The binder covers a surface of the PTS sugar transporter subunit IIA from Thiofilum where helices, strands and loops meet. Much of this patch is nonpolar, made of leucine, valine, alanine and methionine, with histidine and positively charged side chains among them. The structures and outcomes described here, including every effect on binding, are computed rather than measured.

Target sequence: MDLVTLLSPDRMALHQEVSSTKRAFEILAELLAKDQPYLTTEMIFEAFINREKLGCTALGNGVAVPHVALASAEPCAALLCSSEGLKMGAPDKKPVYLFLALIVPLQEAKNTSYCAMMTEVALTFMHNDLSEQISRCTTPEEAMVYLESLLNRPLAA

Starting binder sequence: DDDVDEDDEDLSEEDRIMIRRLRRFLRDYFKGIGDDEESEKIINKIIAKFVRARRKEVLRRLLQ

The binder has two helices and meets the target mainly through the first. Its F25 lies against target L59, V65, H67, M118 and A122, while its Y29 touches target H67, A109 and M118 and hydrogen-bonds to the A109 backbone. The loop after this helix sits by target K110, and the second helix reaches target T119 and L123. Each candidate is compared with the parent sequence, meaning the best design up to that point.

The first candidate changes K to I at position 31, G to D at position 34 and S to W at position 39, and is predicted to bind far worse. I31 settles against target L54, and D34 trades a backbone hydrogen bond to target K110 for a salt bridge. However, W39 finds no lasting partner, and binder I33 loses target L106 and K110. Replacing a flexible loop glycine may disturb the end of the first helix. The parent sequence stays.

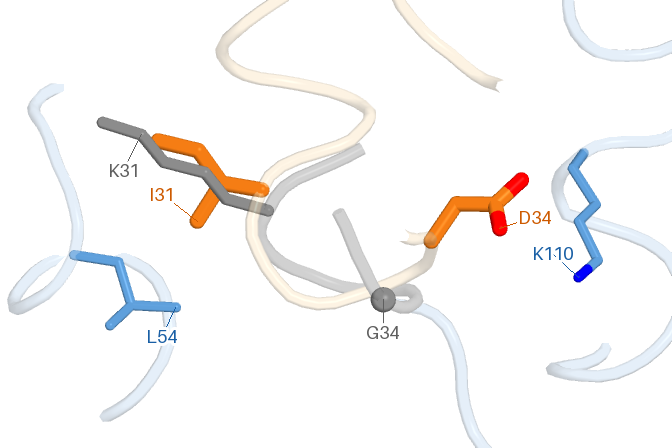
G to D at position 34 and K to I at position 31 are shown near target L54 and K110, with old side chains gray, new ones orange and target residues blue. The close-ups each come from a single predicted structure, whose polar contacts are dashed; the text goes by what most predictions agree on, which may be fewer bonds.

With Y to I at position 29, E to D at position 38 and I to T at position 46, the modelled interaction gets much weaker. I29 keeps target H67 and M118 and adds Y114, but loses A109 and the hydrogen bond, which isoleucine's side chain cannot make. Binder F30, G34 and D36 all let go of target K110. T46 still touches target T119 and position 38 remains unengaged, so the lost tyrosine is the likeliest cause.

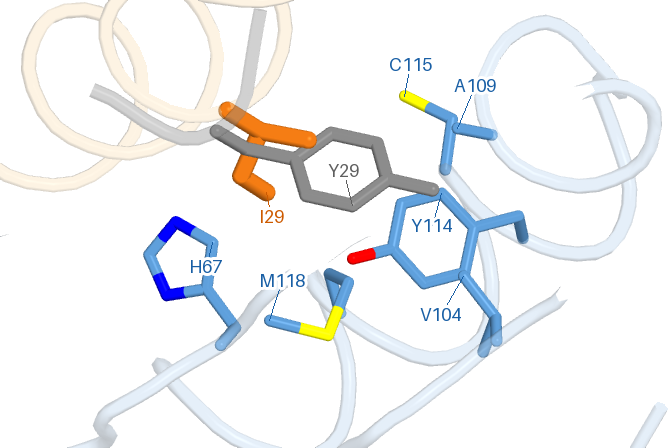
Y to I at position 29 is shown among target H67, A109, Y114 and M118.

Changing F to L at position 30 and V to I at position 58 is predicted to stabilize the complex. L30 keeps target K110 but gives up C115, and position 58 stays off the interface. Binder Y29 now reaches target V104, and binder M18 gains target L123 and M126, although a few contacts elsewhere disappear. The smaller leucine may let the helix seat more closely. Both changes enter the parent sequence.

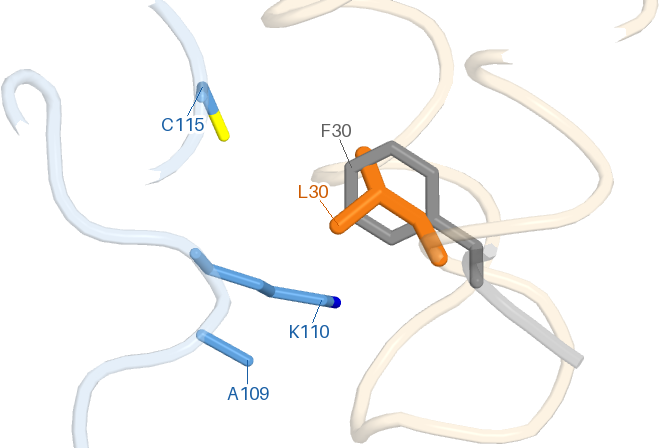
F to L at position 30 is shown beside target A109, K110 and C115.

A candidate with D to G at position 28 and F to E at position 50 is predicted to bind better. In the parent sequence, D28 forms a salt bridge with target R51, whereas G28 holds that residue through a backbone hydrogen bond. F50 lay against target L123 and L155, and E50 lies against T119 and L123. Binder R21 gains target P91 and binder K31 gains target L54, perhaps because losing a side chain allows a closer approach. Both changes are carried forward, and neither can take the credit alone.

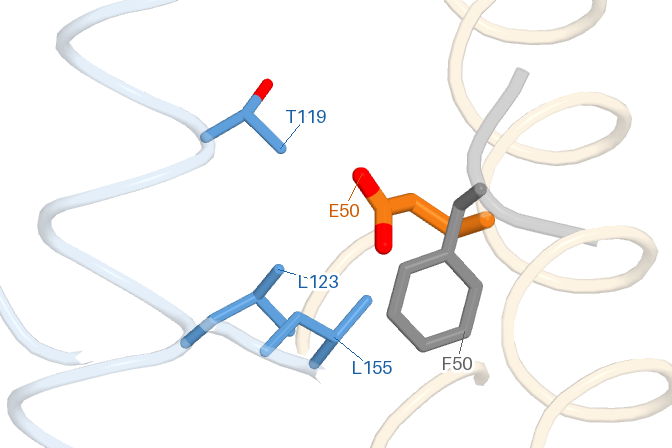
F to E at position 50 is shown with target T119, L123 and L155.

R to I at position 24 together with F to N at position 25 makes the binder far less likely to bind, by the model. R24 only grazed the target, but F25 filled the largely nonpolar site around target L59, V65 and M118. The binder now sits differently, with N25 hydrogen-bonded to the backbone of target A58 and G89. A small polar amide is probably a poor substitute for the ring, and the candidate is dropped.

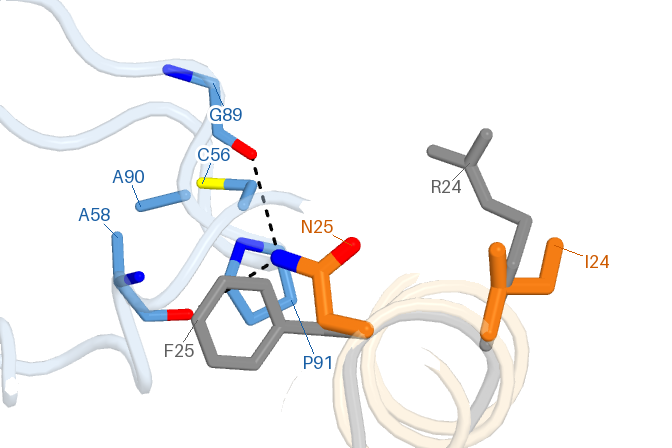
F to N at position 25 and R to I at position 24 are shown near target A58, G89 and P91, with the old binder laid onto the new pose.

The next candidate, R to M at position 24 and Y to W at position 29, is inferior by the score. W29 keeps the tyrosine's target partners, including the hydrogen bond to the A109 backbone, while M24 loses light contact with target C56, A58 and P91. The contacts do not clearly explain the decline, and the parent sequence stands.

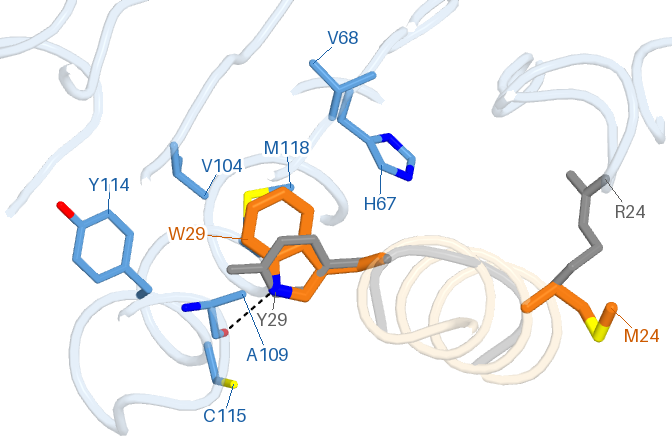
Y to W at position 29 and R to M at position 24 are shown with target H67, V104, A109 and M118.

Three changes, R to N at position 21, Y to L at position 29 and E to N at position 50, are predicted to destabilize the complex greatly. N21 loses the hydrogen bond that the longer arginine made to the backbone of target L59. L29, much like isoleucine earlier, touches target Y114 but loses V104, A109 and the hydrogen bond. N50 only brushes target T119 and L123. Each shorter side chain gives something up, so the blame cannot be assigned to one.

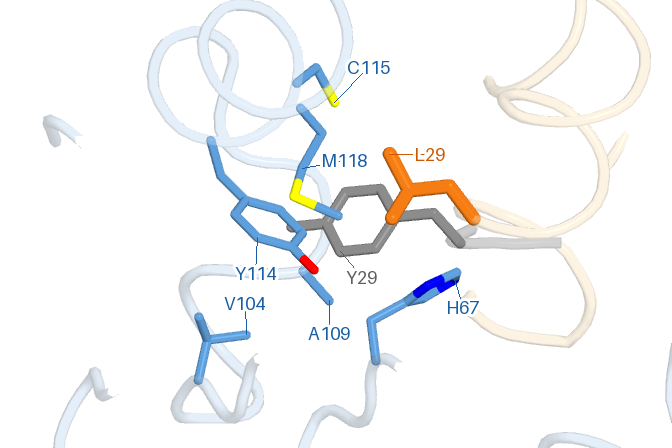
Y to L at position 29 is shown among target H67, V104, A109, Y114 and M118.

With L to V at position 22 and E to L at position 57, the binder is predicted to bind worse. V22 keeps target L123 but exchanges T119 for M126, and position 57 loses a faint contact with target A156. Valine branches close to the backbone and is less comfortable in a helix than leucine, which may contribute. Neither change is kept.

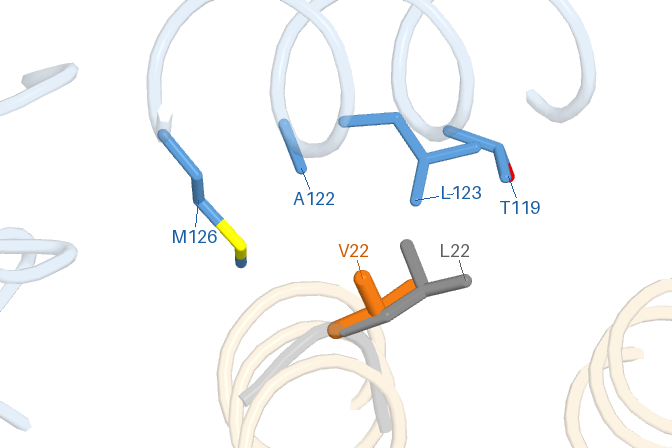
L to V at position 22 is shown against target T119, A122, L123 and M126.

The modelled interaction gets weaker with Y to F at position 29, I to L at position 33 and A to S at position 53. F29 retains the ring's contacts but has no hydroxyl to bond to the backbone of target A109. L33 keeps only target K110, losing L106, A109 and a backbone hydrogen bond, while S53 stays away from the target. The milder decline than with isoleucine or leucine at 29 suggests that the ring itself has value.

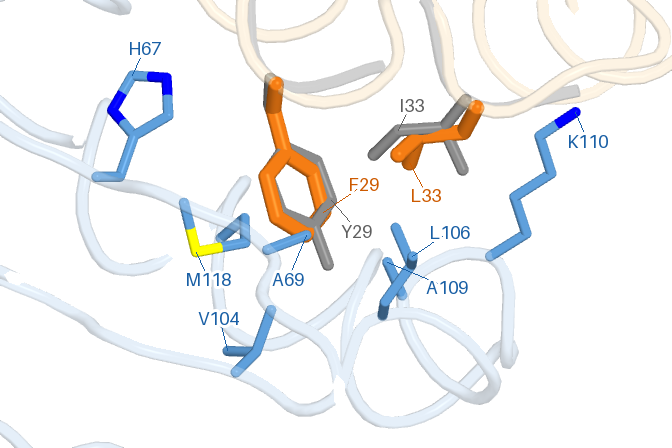
Y to F at position 29 and I to L at position 33 are shown near target H67, L106, A109 and K110.

A candidate carrying Y to D at position 29, E to D at position 38 and I to L at position 42 is far inferior by the score. The model cannot place it reliably, so its contacts are unknown. In the parent sequence, E38 forms a salt bridge with target K110 and I42 rests against the same lysine. Both may suffer, but a short, charged aspartate near target V104 and M118 is the more likely problem.

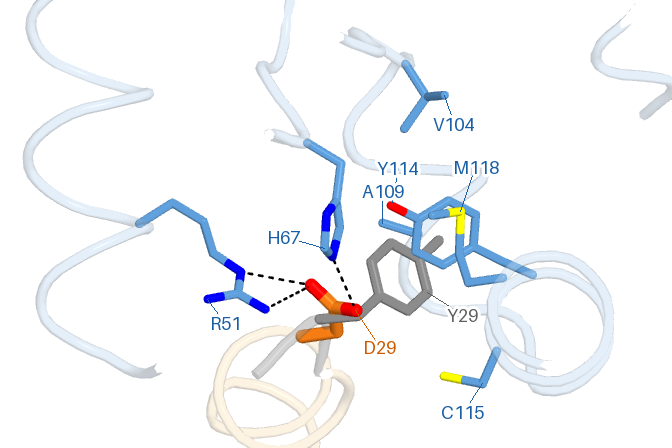
Y to D at position 29 is shown with target H67, V104, A109 and M118.

Changing L to V at position 26 and L to Y at position 30 is predicted to weaken binding sharply. The binder shifts, V26 loses its light touch on target M118, and Y30 only skims target K110 and C115. Binder I33, D35 and E38 all lose their polar bonds to K110. Together with the earlier gain on replacing phenylalanine, this suggests that a ring fits position 30 poorly, though V26 may share the blame.

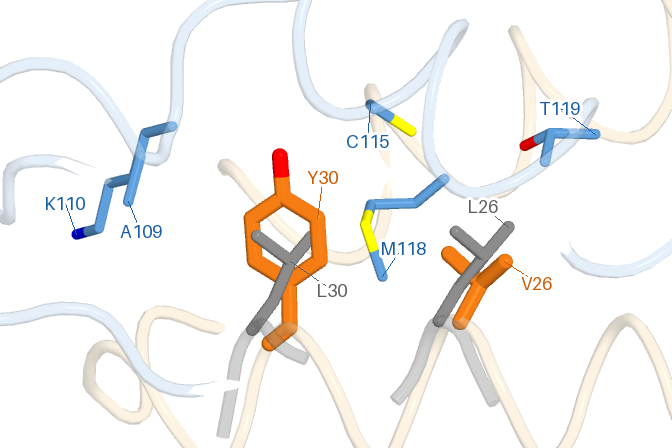
L to Y at position 30 and L to V at position 26 are shown near target K110, C115, M118 and T119.

R to Y at position 21, L to I at position 22 and D to A at position 35 leave the binder much less likely to bind, by the model. Y21 adds target D92 but loses the bond to the L59 backbone, and I22, like valine, leaves target T119 for M126. A35 no longer hydrogen-bonds to target K110. As the binder shifts, its L30, I33 and E38 also lose interactions with that lysine, and new contacts elsewhere apparently do not compensate.

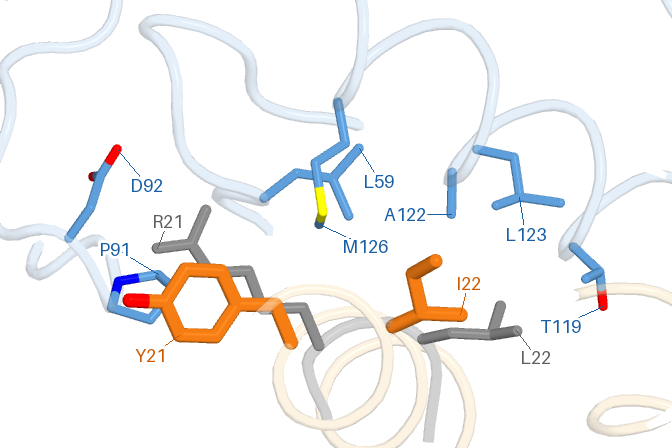
R to Y at position 21 and L to I at position 22 are shown with target L59, P91, D92, T119 and M126.

With D to L at position 10, L to F at position 11 and K to E at position 49, predicted binding is about unchanged. None of these positions holds the target before or after, which probably explains why even a charge reversal is tolerated. The parent sequence is retained.

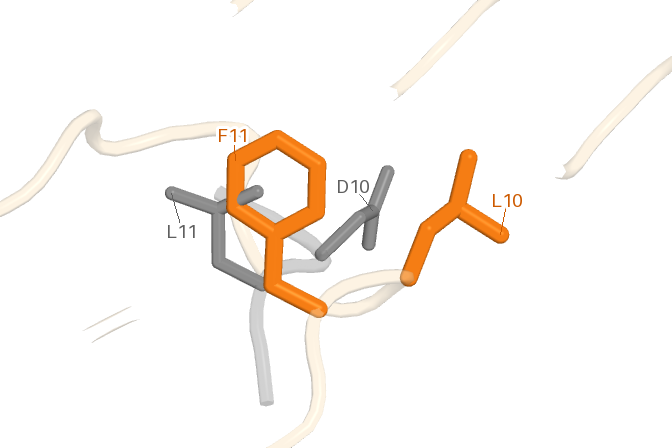
D to L at position 10 and L to F at position 11 are shown, with no target residue close enough to draw.

The combination of E to P at position 9, G to Q at position 32 and I to A at position 33 is superior by the score. G32 had no lasting contact, but Q32 reaches target R51, V68 and A69 and hydrogen-bonds to the backbone of H67 and A69. An amide can both donate and accept hydrogen bonds, which suits an exposed strand edge. A33 keeps only target K110 and may make room for the glutamine, while P9 is off the interface. Q32 is the likeliest source of the gain, and all three changes join the parent sequence.

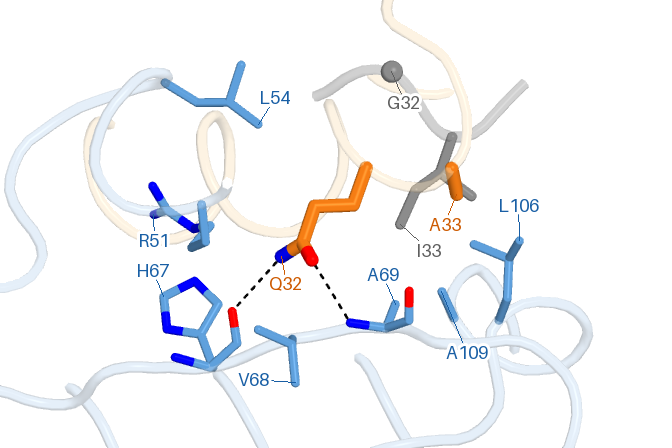
G to Q at position 32 and I to A at position 33 are shown by target R51, H67, V68 and A69.

Y to E at position 29 with L to R at position 30 is predicted to bind far worse. E29 touches target H67 and Y114 but loses V104, A109 and M118, and R30 no longer holds target K110. Binder R21 also loses its bond to target L59, and binder D36 its salt bridge to K110. A negative charge in a nonpolar site and a positive one near a lysine are both plausible costs.

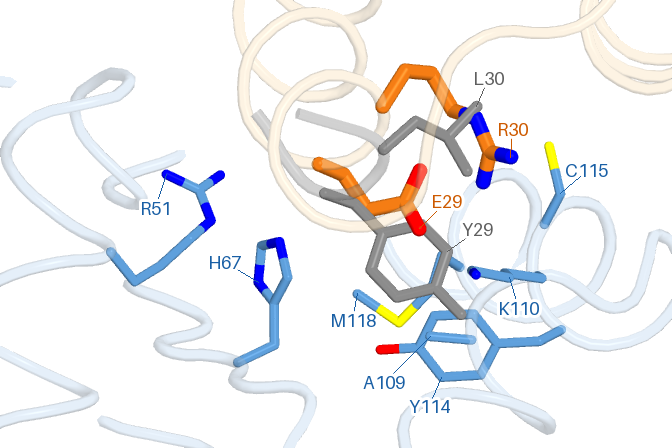
Y to E at position 29 and L to R at position 30 are shown with target H67, A109, K110, Y114 and M118.

The modelled interaction holds about level with D to W at position 36 and E to Q at position 50. W36 gives up the salt bridge to target K110, but binder G34 and D35 gain backbone hydrogen bonds to it, which may offset the loss. Q50 rests only lightly on target T119 and L123, so a charge at 50 seems dispensable. The parent sequence stays.

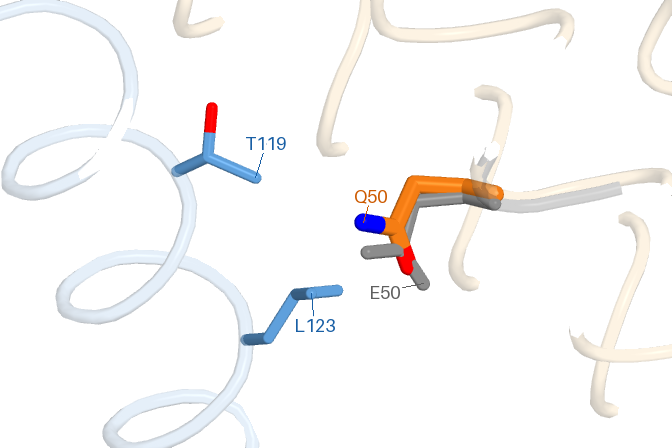
E to Q at position 50 is shown beside target T119 and L123.

Changing L to Q at position 22 and L to D at position 26 is predicted to destabilize the complex severely, and no trustworthy placement emerges. L22 lay against target T119 and L123, and L26 lightly touched target C115, M118 and T119. Polar groups on this face would probably lose water without finding good partners, and they may also unsettle the binder's own fold.

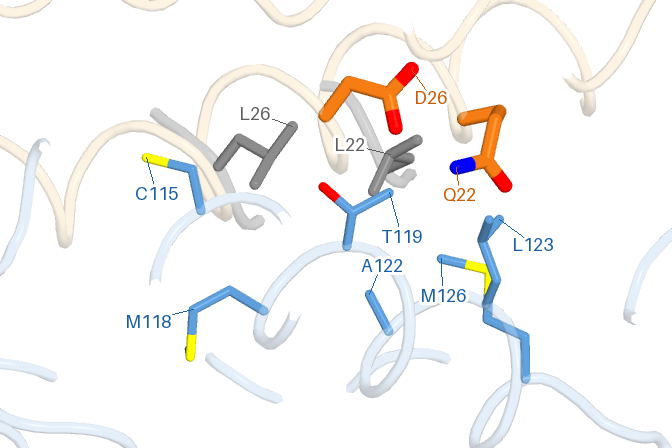
L to Q at position 22 and L to D at position 26 are shown near target M118, T119 and L123, with the variant laid onto the earlier design's pose.

The best design overall is the parent sequence that carries P9, G28, L30, Q32, A33, E50 and I58. It is predicted to bind far better than the starting design, and its interface is modelled with confidence.

Final binder sequence: DDDVDEDDPDLSEEDRIMIRRLRRFLRGYLKQAGDDEESEKIINKIIAKEVRARRKEILRRLLQ

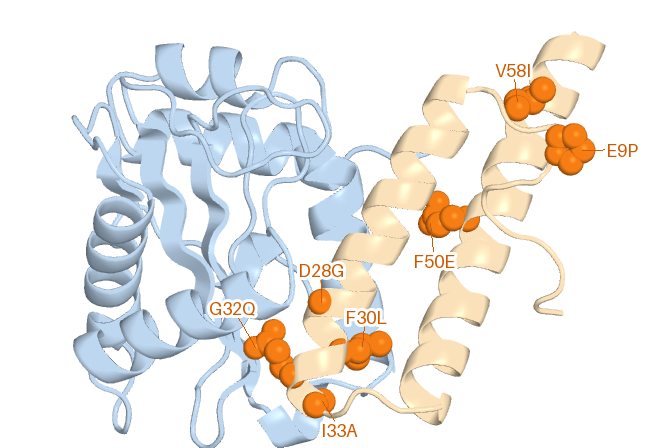
The whole final complex is shown with the target pale blue, the binder pale orange and the side chains that differ from the start as orange spheres.

For this target, the predictions favor a helix with two aromatic anchors. Binder position 25 suits phenylalanine, against target L59, V65, H67 and M118. Position 29 suits tyrosine, whose ring lies by target V104 and M118 while it bonds to the A109 backbone. Around these, the favored residues are leucines at 22, 26 and 30, an arginine at 21 that reaches the backbone of target L59, and a glutamine at 32 along the target strand, with alanine beside it. Binder M18 and I46 add nonpolar contact, and position 50 accepts a long polar side chain. The binder's loop and second helix surround target K110, although the salt bridge from D36 appears replaceable.

The predictions disfavor aliphatic or acidic residues at 29, polar ones at 22, 25 and 26, valine or isoleucine at 22, and a ring or a positive charge at 30. Because every candidate combines changes, these preferences are inferences, best supported at position 29, where many different replacements all accompany weaker predicted binding.